Engineer: The target is an FHA domain-containing protein from Chloroflexota: MPGSFQLSVQRGQMVGECFEIEQATVIIGRDPACDFVVDDPLVSRRHAQVTKANDTFTIQDLGSTNRTFVNGVQVMTPVVLKQGDVINLGKNVTLCFEPTDGANITLLAIDKARKAAHVAEITNDAYFQDLQKMAKQIRRGKGSS

The starting minibinder is: SEELREILREFVEIIIRYLLGRRVSLEAMREFVRVLKKNPRAKIELRRRLYRAFGEVLSEREVGRMLSRIVREFRRRLRRQ

The predicted pose of the binder on its target:
């Protein structure tokens, strides 16, 4: 519980995505082999690294093309992260270093989605019905024939 | 590709089943997590499809938080096995 932190994407096509830092080293980059994969053309394959040691988190740039910035200052040597720090990977990707999201905010989004899914079933929403109908038919393969 | 499109359609259905409290098999959870980890563009396309489904009640940010939480929950359940 203490020292549980995450990186959250603040804008762009991955906005809202969170990566909980549960391991000593987190590689951030475009390459699918990275721990936190950020699919953006201005992000290097292996862009930055976050290191967790006890309750201390440090970020360093891994020789990225478009550099790494913390609160607008380029990371030249490893920088200790503080809660609320804004991390930029080049110009397009903005992350926030924050305590792991509590159940309330994320659970509220799930609760809204759950209610919307129930409403869609009751009102015969065509998009939801098509998704559920087609997936079941394809999955089961009509094996009785 | 056509195979990817069918997998993403299936993944939207898995999320809807999860939200409705319906059963999702461990095999489905494993494939869901594996594909999204290995295919970051697939994750982005899944987010777009979820926003089509839920965009009247969720922002794009909220869709992202929801997906991240569901992936994390699936990983936790898989580790208990």
């Amino acid at each position: 519980m203490p020292g549980s932190f995450q990186l959250s994407v603040q804008r762009g096509q991955m906005v809202g995505e969170c990566f909980e830092i549960e391991q000593a080293t987190v590689i951030i980059g475009r390459d699918p082999a990275c721990d936190f994969v950020v699919d953006d053309p201005l992000v290097s394959r292996r862009h930055a690294q976050v290191t967790k040691a006890n309750d201390t988190f440090t970020i360093q740039d891994l020789g990225s093309t478009n550099r790494t910035f913390v609160n607008g200052v380029q990371v030249m040597t490893p920088v200790v992260l503080k809660q609320g720090d804004v991390i930029n990977l080049g110009k397009n990707v903005t992350l926030c270093f924050e305590p792991t999201d509590g159940a309330n905010i994320t659970l509220l989004a799930i609760d809204k989605a759950r209610k919307a899914a129930h409403v869609a079933e009751i009102t015969n929403d065509a998009y939801f019905q098509d998704l559920q109908k087609m997936a079941k038919q394809i999955r089961r393969g009509k094996g009785s024939s | 590709s056509e195979e990817l499109r069918e997998i993403l359609r299936e993944f939207v259905e898995i999320i809807i089943r999860y939200l409705l409290g319906r059963r999702v098999s461990l095999e489905a959870m494993r494939e869901f997590v594996r594909v999204l980890k290995k295919n970051p563009r697939a994750k982005i396309e899944l987010r777009r499809r979820l926003y089509r489904a839920f965009g009247e009640v969720l922002s794009e940010r909220e869709v992202g938080r929801m997906l991240s939480r569901i992936v994390r929950e699936f990983r936790r359940r898989l580790r208990r096995q």

Where do they meet?

Analyst: The binder's helices cover the target's strands and loops around Gln13 to Glu20 and Pro32 to Asp39, plus a helical stretch from Ile105 to Ala135. Every structure and binding verdict here is computed, not measured.

Engineer: Suppose someone swaps in R22E+K38R. Is that a predicted upgrade?

Analyst: No, more of a wash. Binder Arg22 trades its salt bridge with target Glu121 for a like-charge pairing, suggesting the bridge matters little. Either residue at 38 only grazes target Pro32.

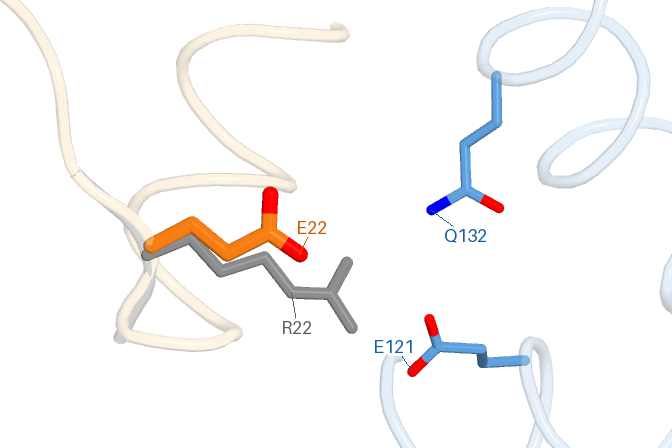
R22E near target Glu121 and Gln132, with old side chains gray, new ones orange and target residues blue. Dashes in these pictures mark polar contacts in a single prediction; only those that persist from model to model count as bonds in the text.

Engineer: True or false: E60H+R61K strengthens predicted binding.

Analyst: False; it is essentially unchanged. Binder Lys61 loses arginine's hydrogen bond to the target's Gln10 backbone but still lies against Val15 and Gly16. Position 60 skims target Val15 either way.

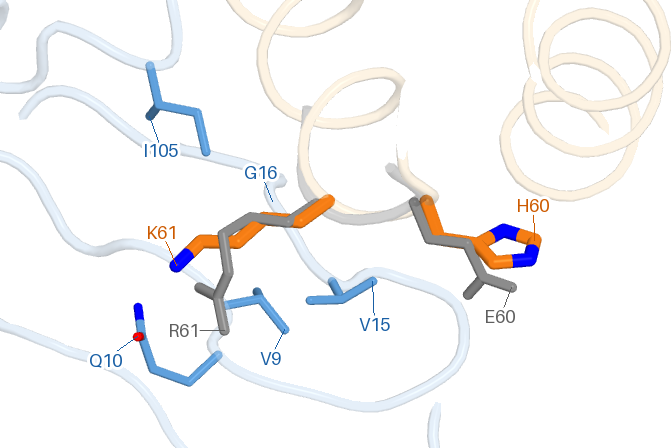
E60H+R61K near target Gln10, Val15 and Gly16.

Engineer: Is S68P predicted to strengthen or weaken binding?

Analyst: To weaken it sharply, leaving no reliable pose. Binder Ser68 hydrogen-bonds to the target's Cys18 backbone. Proline cannot donate that bond and may also distort the fourth helix.

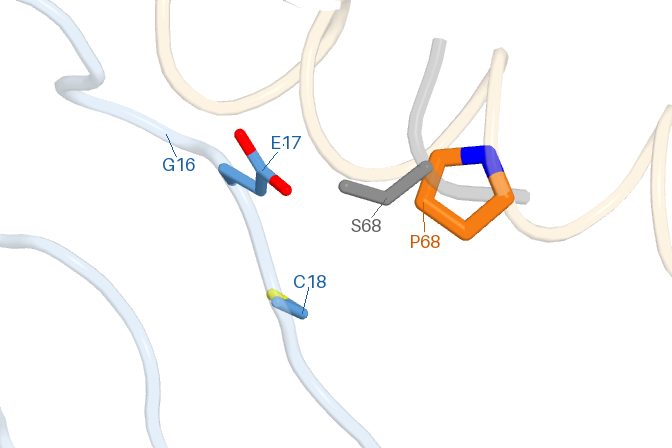
S68P near target Gly16, Glu17 and Cys18.

Engineer: Before I put R41K+L67F on the order sheet, does it hurt?

Analyst: No, it is predicted to help, and becomes the best design so far. Binder Lys41 keeps the salt bridge to target Asp39. Phe67 reaches target Glu17, where leucine had no steady contact, and binder Arg47 gains a bridge to Glu17. Neither swap can be credited alone.

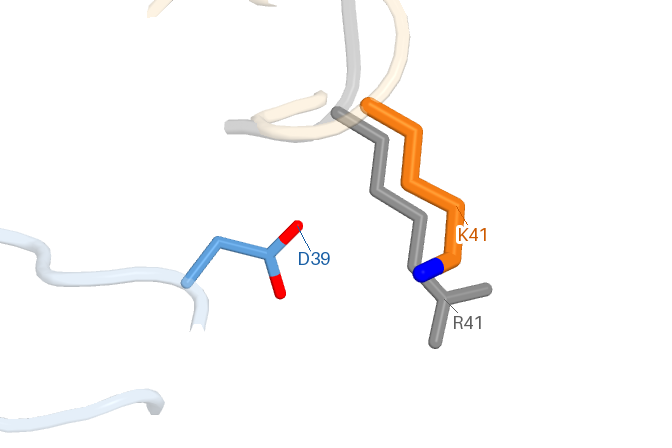
R41K beside target Asp39.

Engineer: What does L19K+A53S do to affinity?

Analyst: It lowers predicted affinity greatly, and the pose becomes uncertain. Binder Leu19 rests against target Ala113 and Arg114, and binder Ala53 against Tyr127. Polar replacements probably suit this largely nonpolar face poorly.

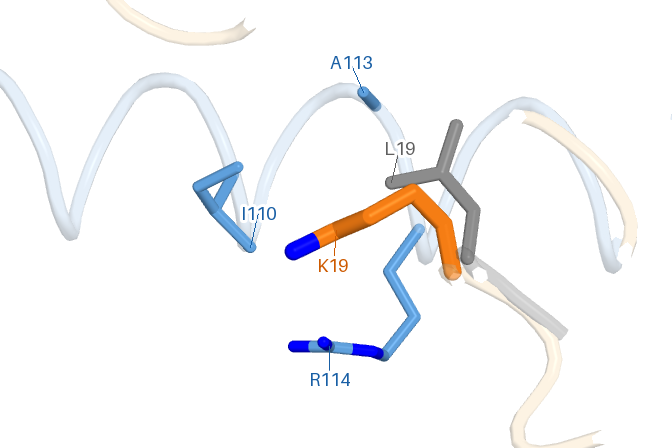
L19K, overlaid on the earlier pose, near target Ile110, Ala113 and Arg114.

Engineer: Would R61V be an upgrade?

Analyst: No, a predicted downgrade. Binder Val61 keeps contact with target Gly16 but loses Val15. Since lysine was tolerated, length or positive charge may matter here.

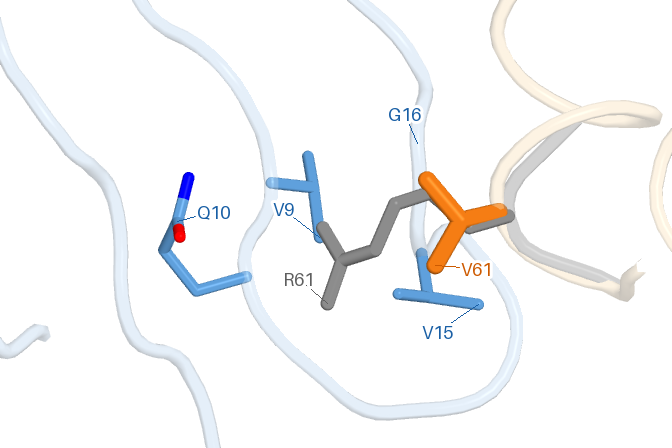
R61V near target Val15 and Gly16.

Engineer: True or false: L4M+R61V strengthens binding.

Analyst: False; predicted binding gets weaker. Neither residue at binder position 4 steadily touches the target, and Val61 only brushes target Val15 and Gly16. Valine again seems the likely liability.

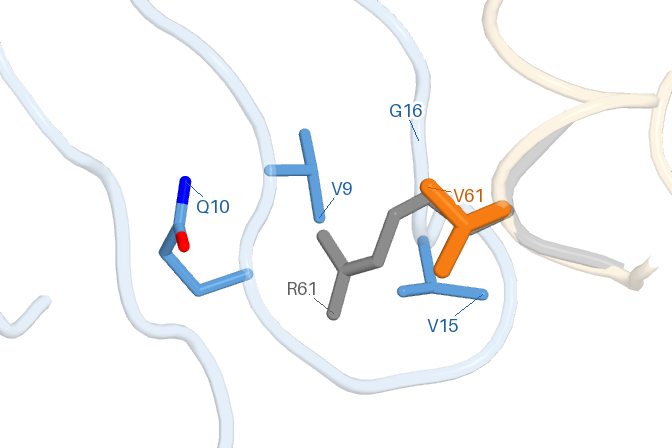
R61V beside target Val9, Gln10, Val15 and Gly16.

Engineer: Does L20G+R65K strengthen or weaken binding?

Analyst: It is predicted to weaken it greatly. Binder Gly20 gives up leucine's contacts with target Ala117 and His118. Lys65 still touches target Gly16 but loses the backbone hydrogen bond there, the Cys18 contact and the Glu98 salt bridge. Either swap could be responsible.

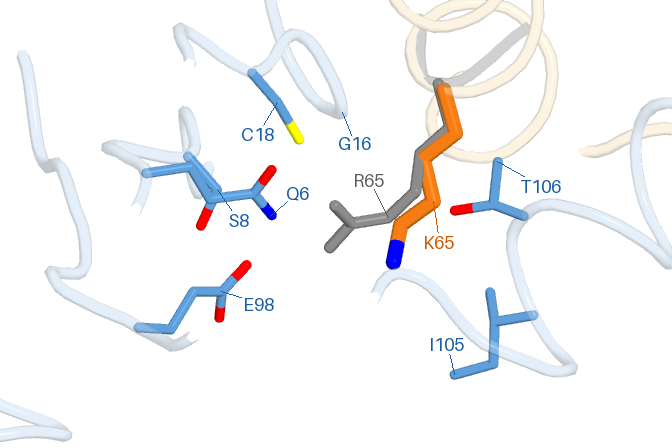
R65K near target Gly16, Cys18 and Glu98.

Engineer: Before I order F54Y+S68M, does it hurt?

Analyst: Yes, predicted binding suffers badly, with no dependable pose. Binder Phe54 sits against target Ala113, Ala116 and Ala117, which may leave a hydroxyl without a partner. Methionine, meanwhile, cannot make serine's side-chain hydrogen bond to target Cys18.

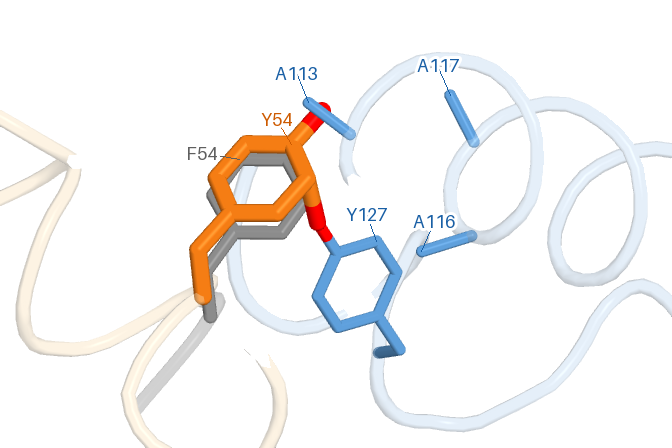
F54Y near target Ala113, Ala116, Ala117 and Tyr127.

Engineer: What does R47Y do to affinity?

Analyst: It raises predicted affinity, giving the best design so far. Binder Tyr47 surrenders arginine's bonds to target Gln13, Met14 and Glu17, but still lies against Met14 and hydrogen-bonds to the Val15 backbone. Binder Pro40 and Ile44 gain contacts too. A rigid ring with a polar tip may fit this loop better.

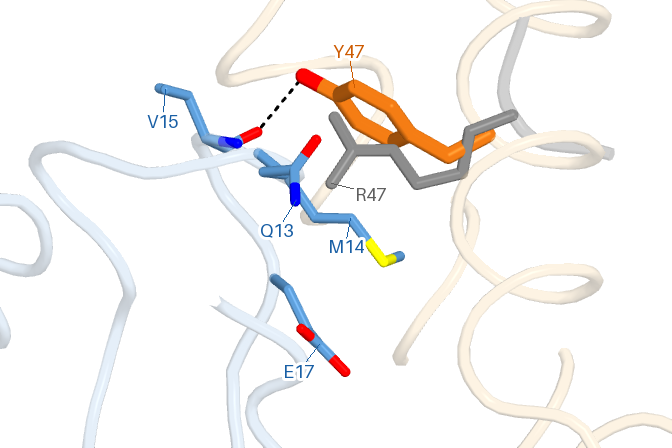
R47Y near target Gln13, Met14, Val15 and Glu17.

Engineer: Suppose someone swaps in S68K. An upgrade?

Analyst: No, a large predicted downgrade, with no trustworthy pose. Binder Ser68 nestles against target Cys18 and bonds to its backbone. Together with the proline and methionine variants, this suggests a tight spot suited to a small hydrogen-bond donor.

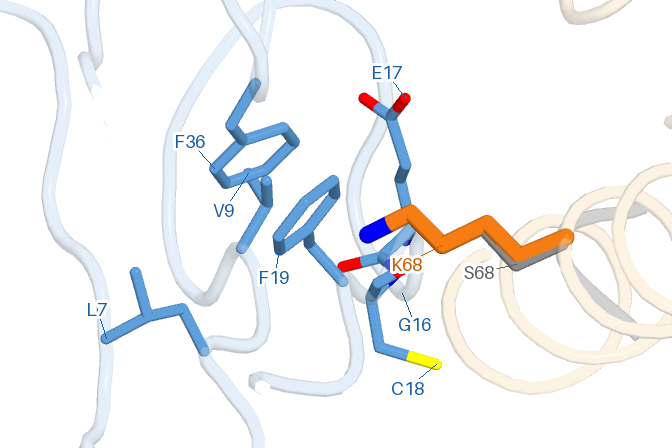
S68K, overlaid on the earlier pose, near target Gly16, Glu17, Cys18 and Phe19.

Engineer: True or false: Y47F+R61E strengthens binding.

Analyst: False; predicted binding weakens. Binder Phe47 keeps target Met14 but lacks the hydroxyl to bond with Val15. Glu61 touches target Val15 and Gly16 yet reverses the charge. Both could contribute.

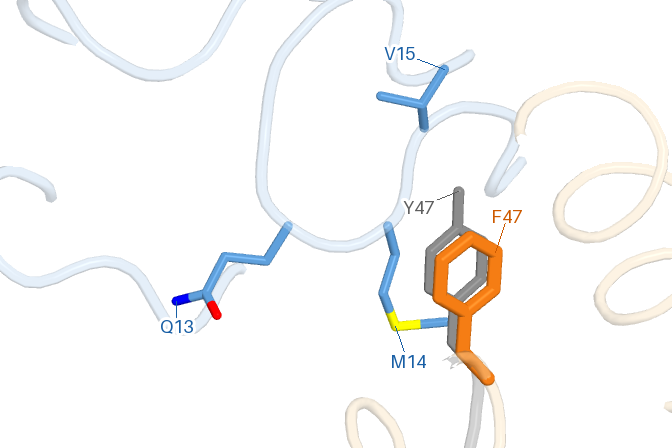
Y47F near target Gln13, Met14 and Val15.

Engineer: Is Y47L+L58V predicted to strengthen or weaken binding?

Analyst: To weaken it greatly. Binder Leu47 also touches target Met14 without the Val15 hydrogen bond. The shorter Val58 keeps target Lys112 but loses Ala109, so both faces of the site give something up.

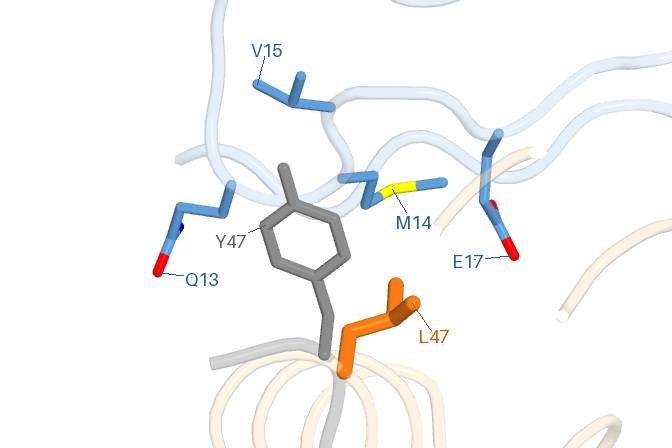
Y47L near target Met14, Val15 and Glu17.

Engineer: Before I order I44V+R69H, does it hurt?

Analyst: No, it is predicted to help, making it the best design so far. Binder Val44 holds target Gln13 and Met14 while letting go of Asp39. His69 adds target Ile110 to its Thr106 contact, and binder Arg65 reaches Ile105. Snugger packing along that target helix is plausible, though neither swap is isolated.

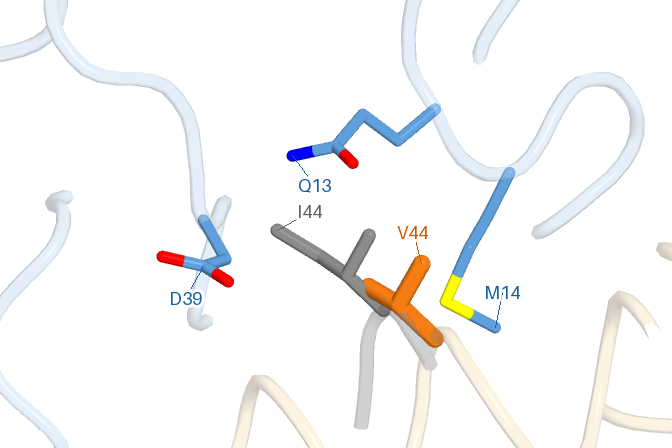
I44V near target Gln13, Met14 and Asp39.

Engineer: What does E13V+R72Y do to affinity?

Analyst: It lowers predicted affinity sharply. At binder position 13, contact shifts from target Ala135 to Leu131. Tyr72 hydrogen-bonds to target Glu22 but forfeits arginine's packing and salt bridge with Glu20, possibly a poor trade on this acidic strand.

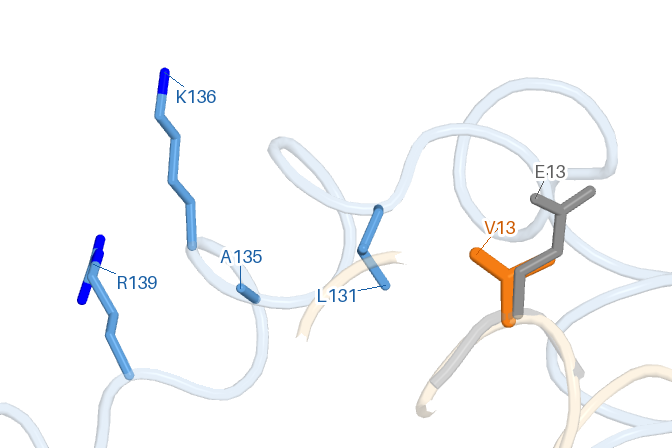
E13V near target Leu131, Ala135 and Arg139.

Engineer: Would P40N+Y47F be an upgrade?

Analyst: No, a large predicted downgrade. Binder Asn40 keeps target Val37 and Asp39 but loses Pro32, and Phe47 again lacks the Val15 bond. The binder's Lys37, Lys41 and Arg48 lose polar contacts too, so proline may help position this region.

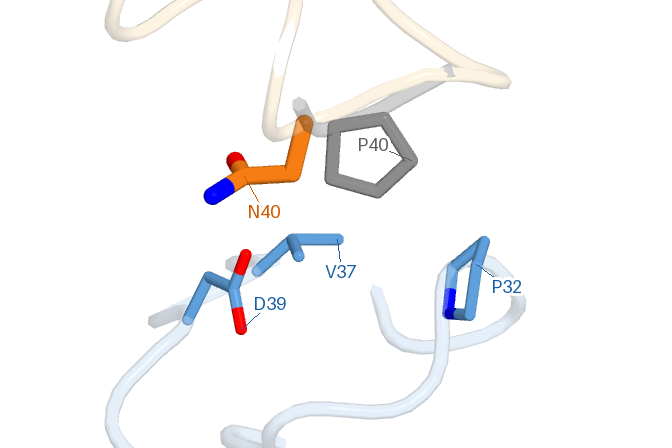
P40N near target Pro32, Val37 and Asp39.

Engineer: Which design is best overall?

Analyst: The one carrying R41K+I44V+R47Y+L67F+R69H, with a confidently modelled interface and far better predicted binding than the start: SEELREILREFVEIIIRYLLGRRVSLEAMREFVRVLKKNPKAKVELYRRLYRAFGEVLSEREVGRMFSHIVREFRRRLRRQ

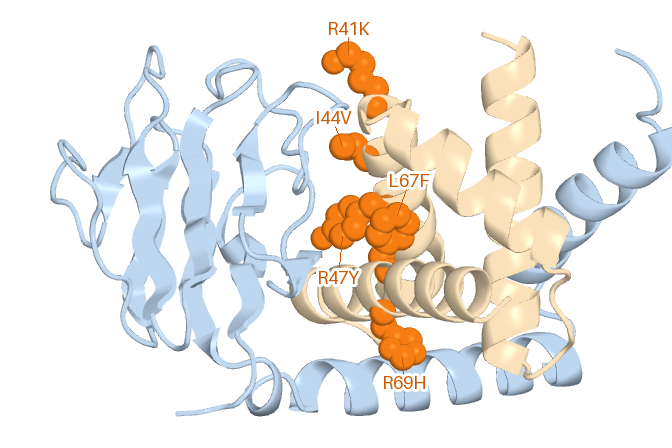
The final complex, target pale blue and binder pale orange, with changed side chains as orange spheres.

Engineer: So what does this target want?

Analyst: The clearest preferences in the predictions come from single swaps: tyrosine at binder position 47 against target Met14 and Val15, serine at 68 against Cys18, and arginine over valine at 61 beside Gly16.

Paired swaps give less certain guidance. They favor nonpolar binder residues Leu19, Leu20, Ala53, Phe54 and Leu58 on the target's helices, Pro40 by the Pro32 loop, and Arg65 and Arg72 facing target Glu98 and Glu20. Lys41 with Phe67, and Val44 with His69, are each favored as pairs.

The predictions argue against proline or long side chains at 68, dropping the hydroxyl at 47, and shrinking the binder's helix-facing hydrophobic residues or making them polar. Salt bridges alone are a weak guide: losing the one at 22 appears harmless, and position 47 does better as tyrosine without one.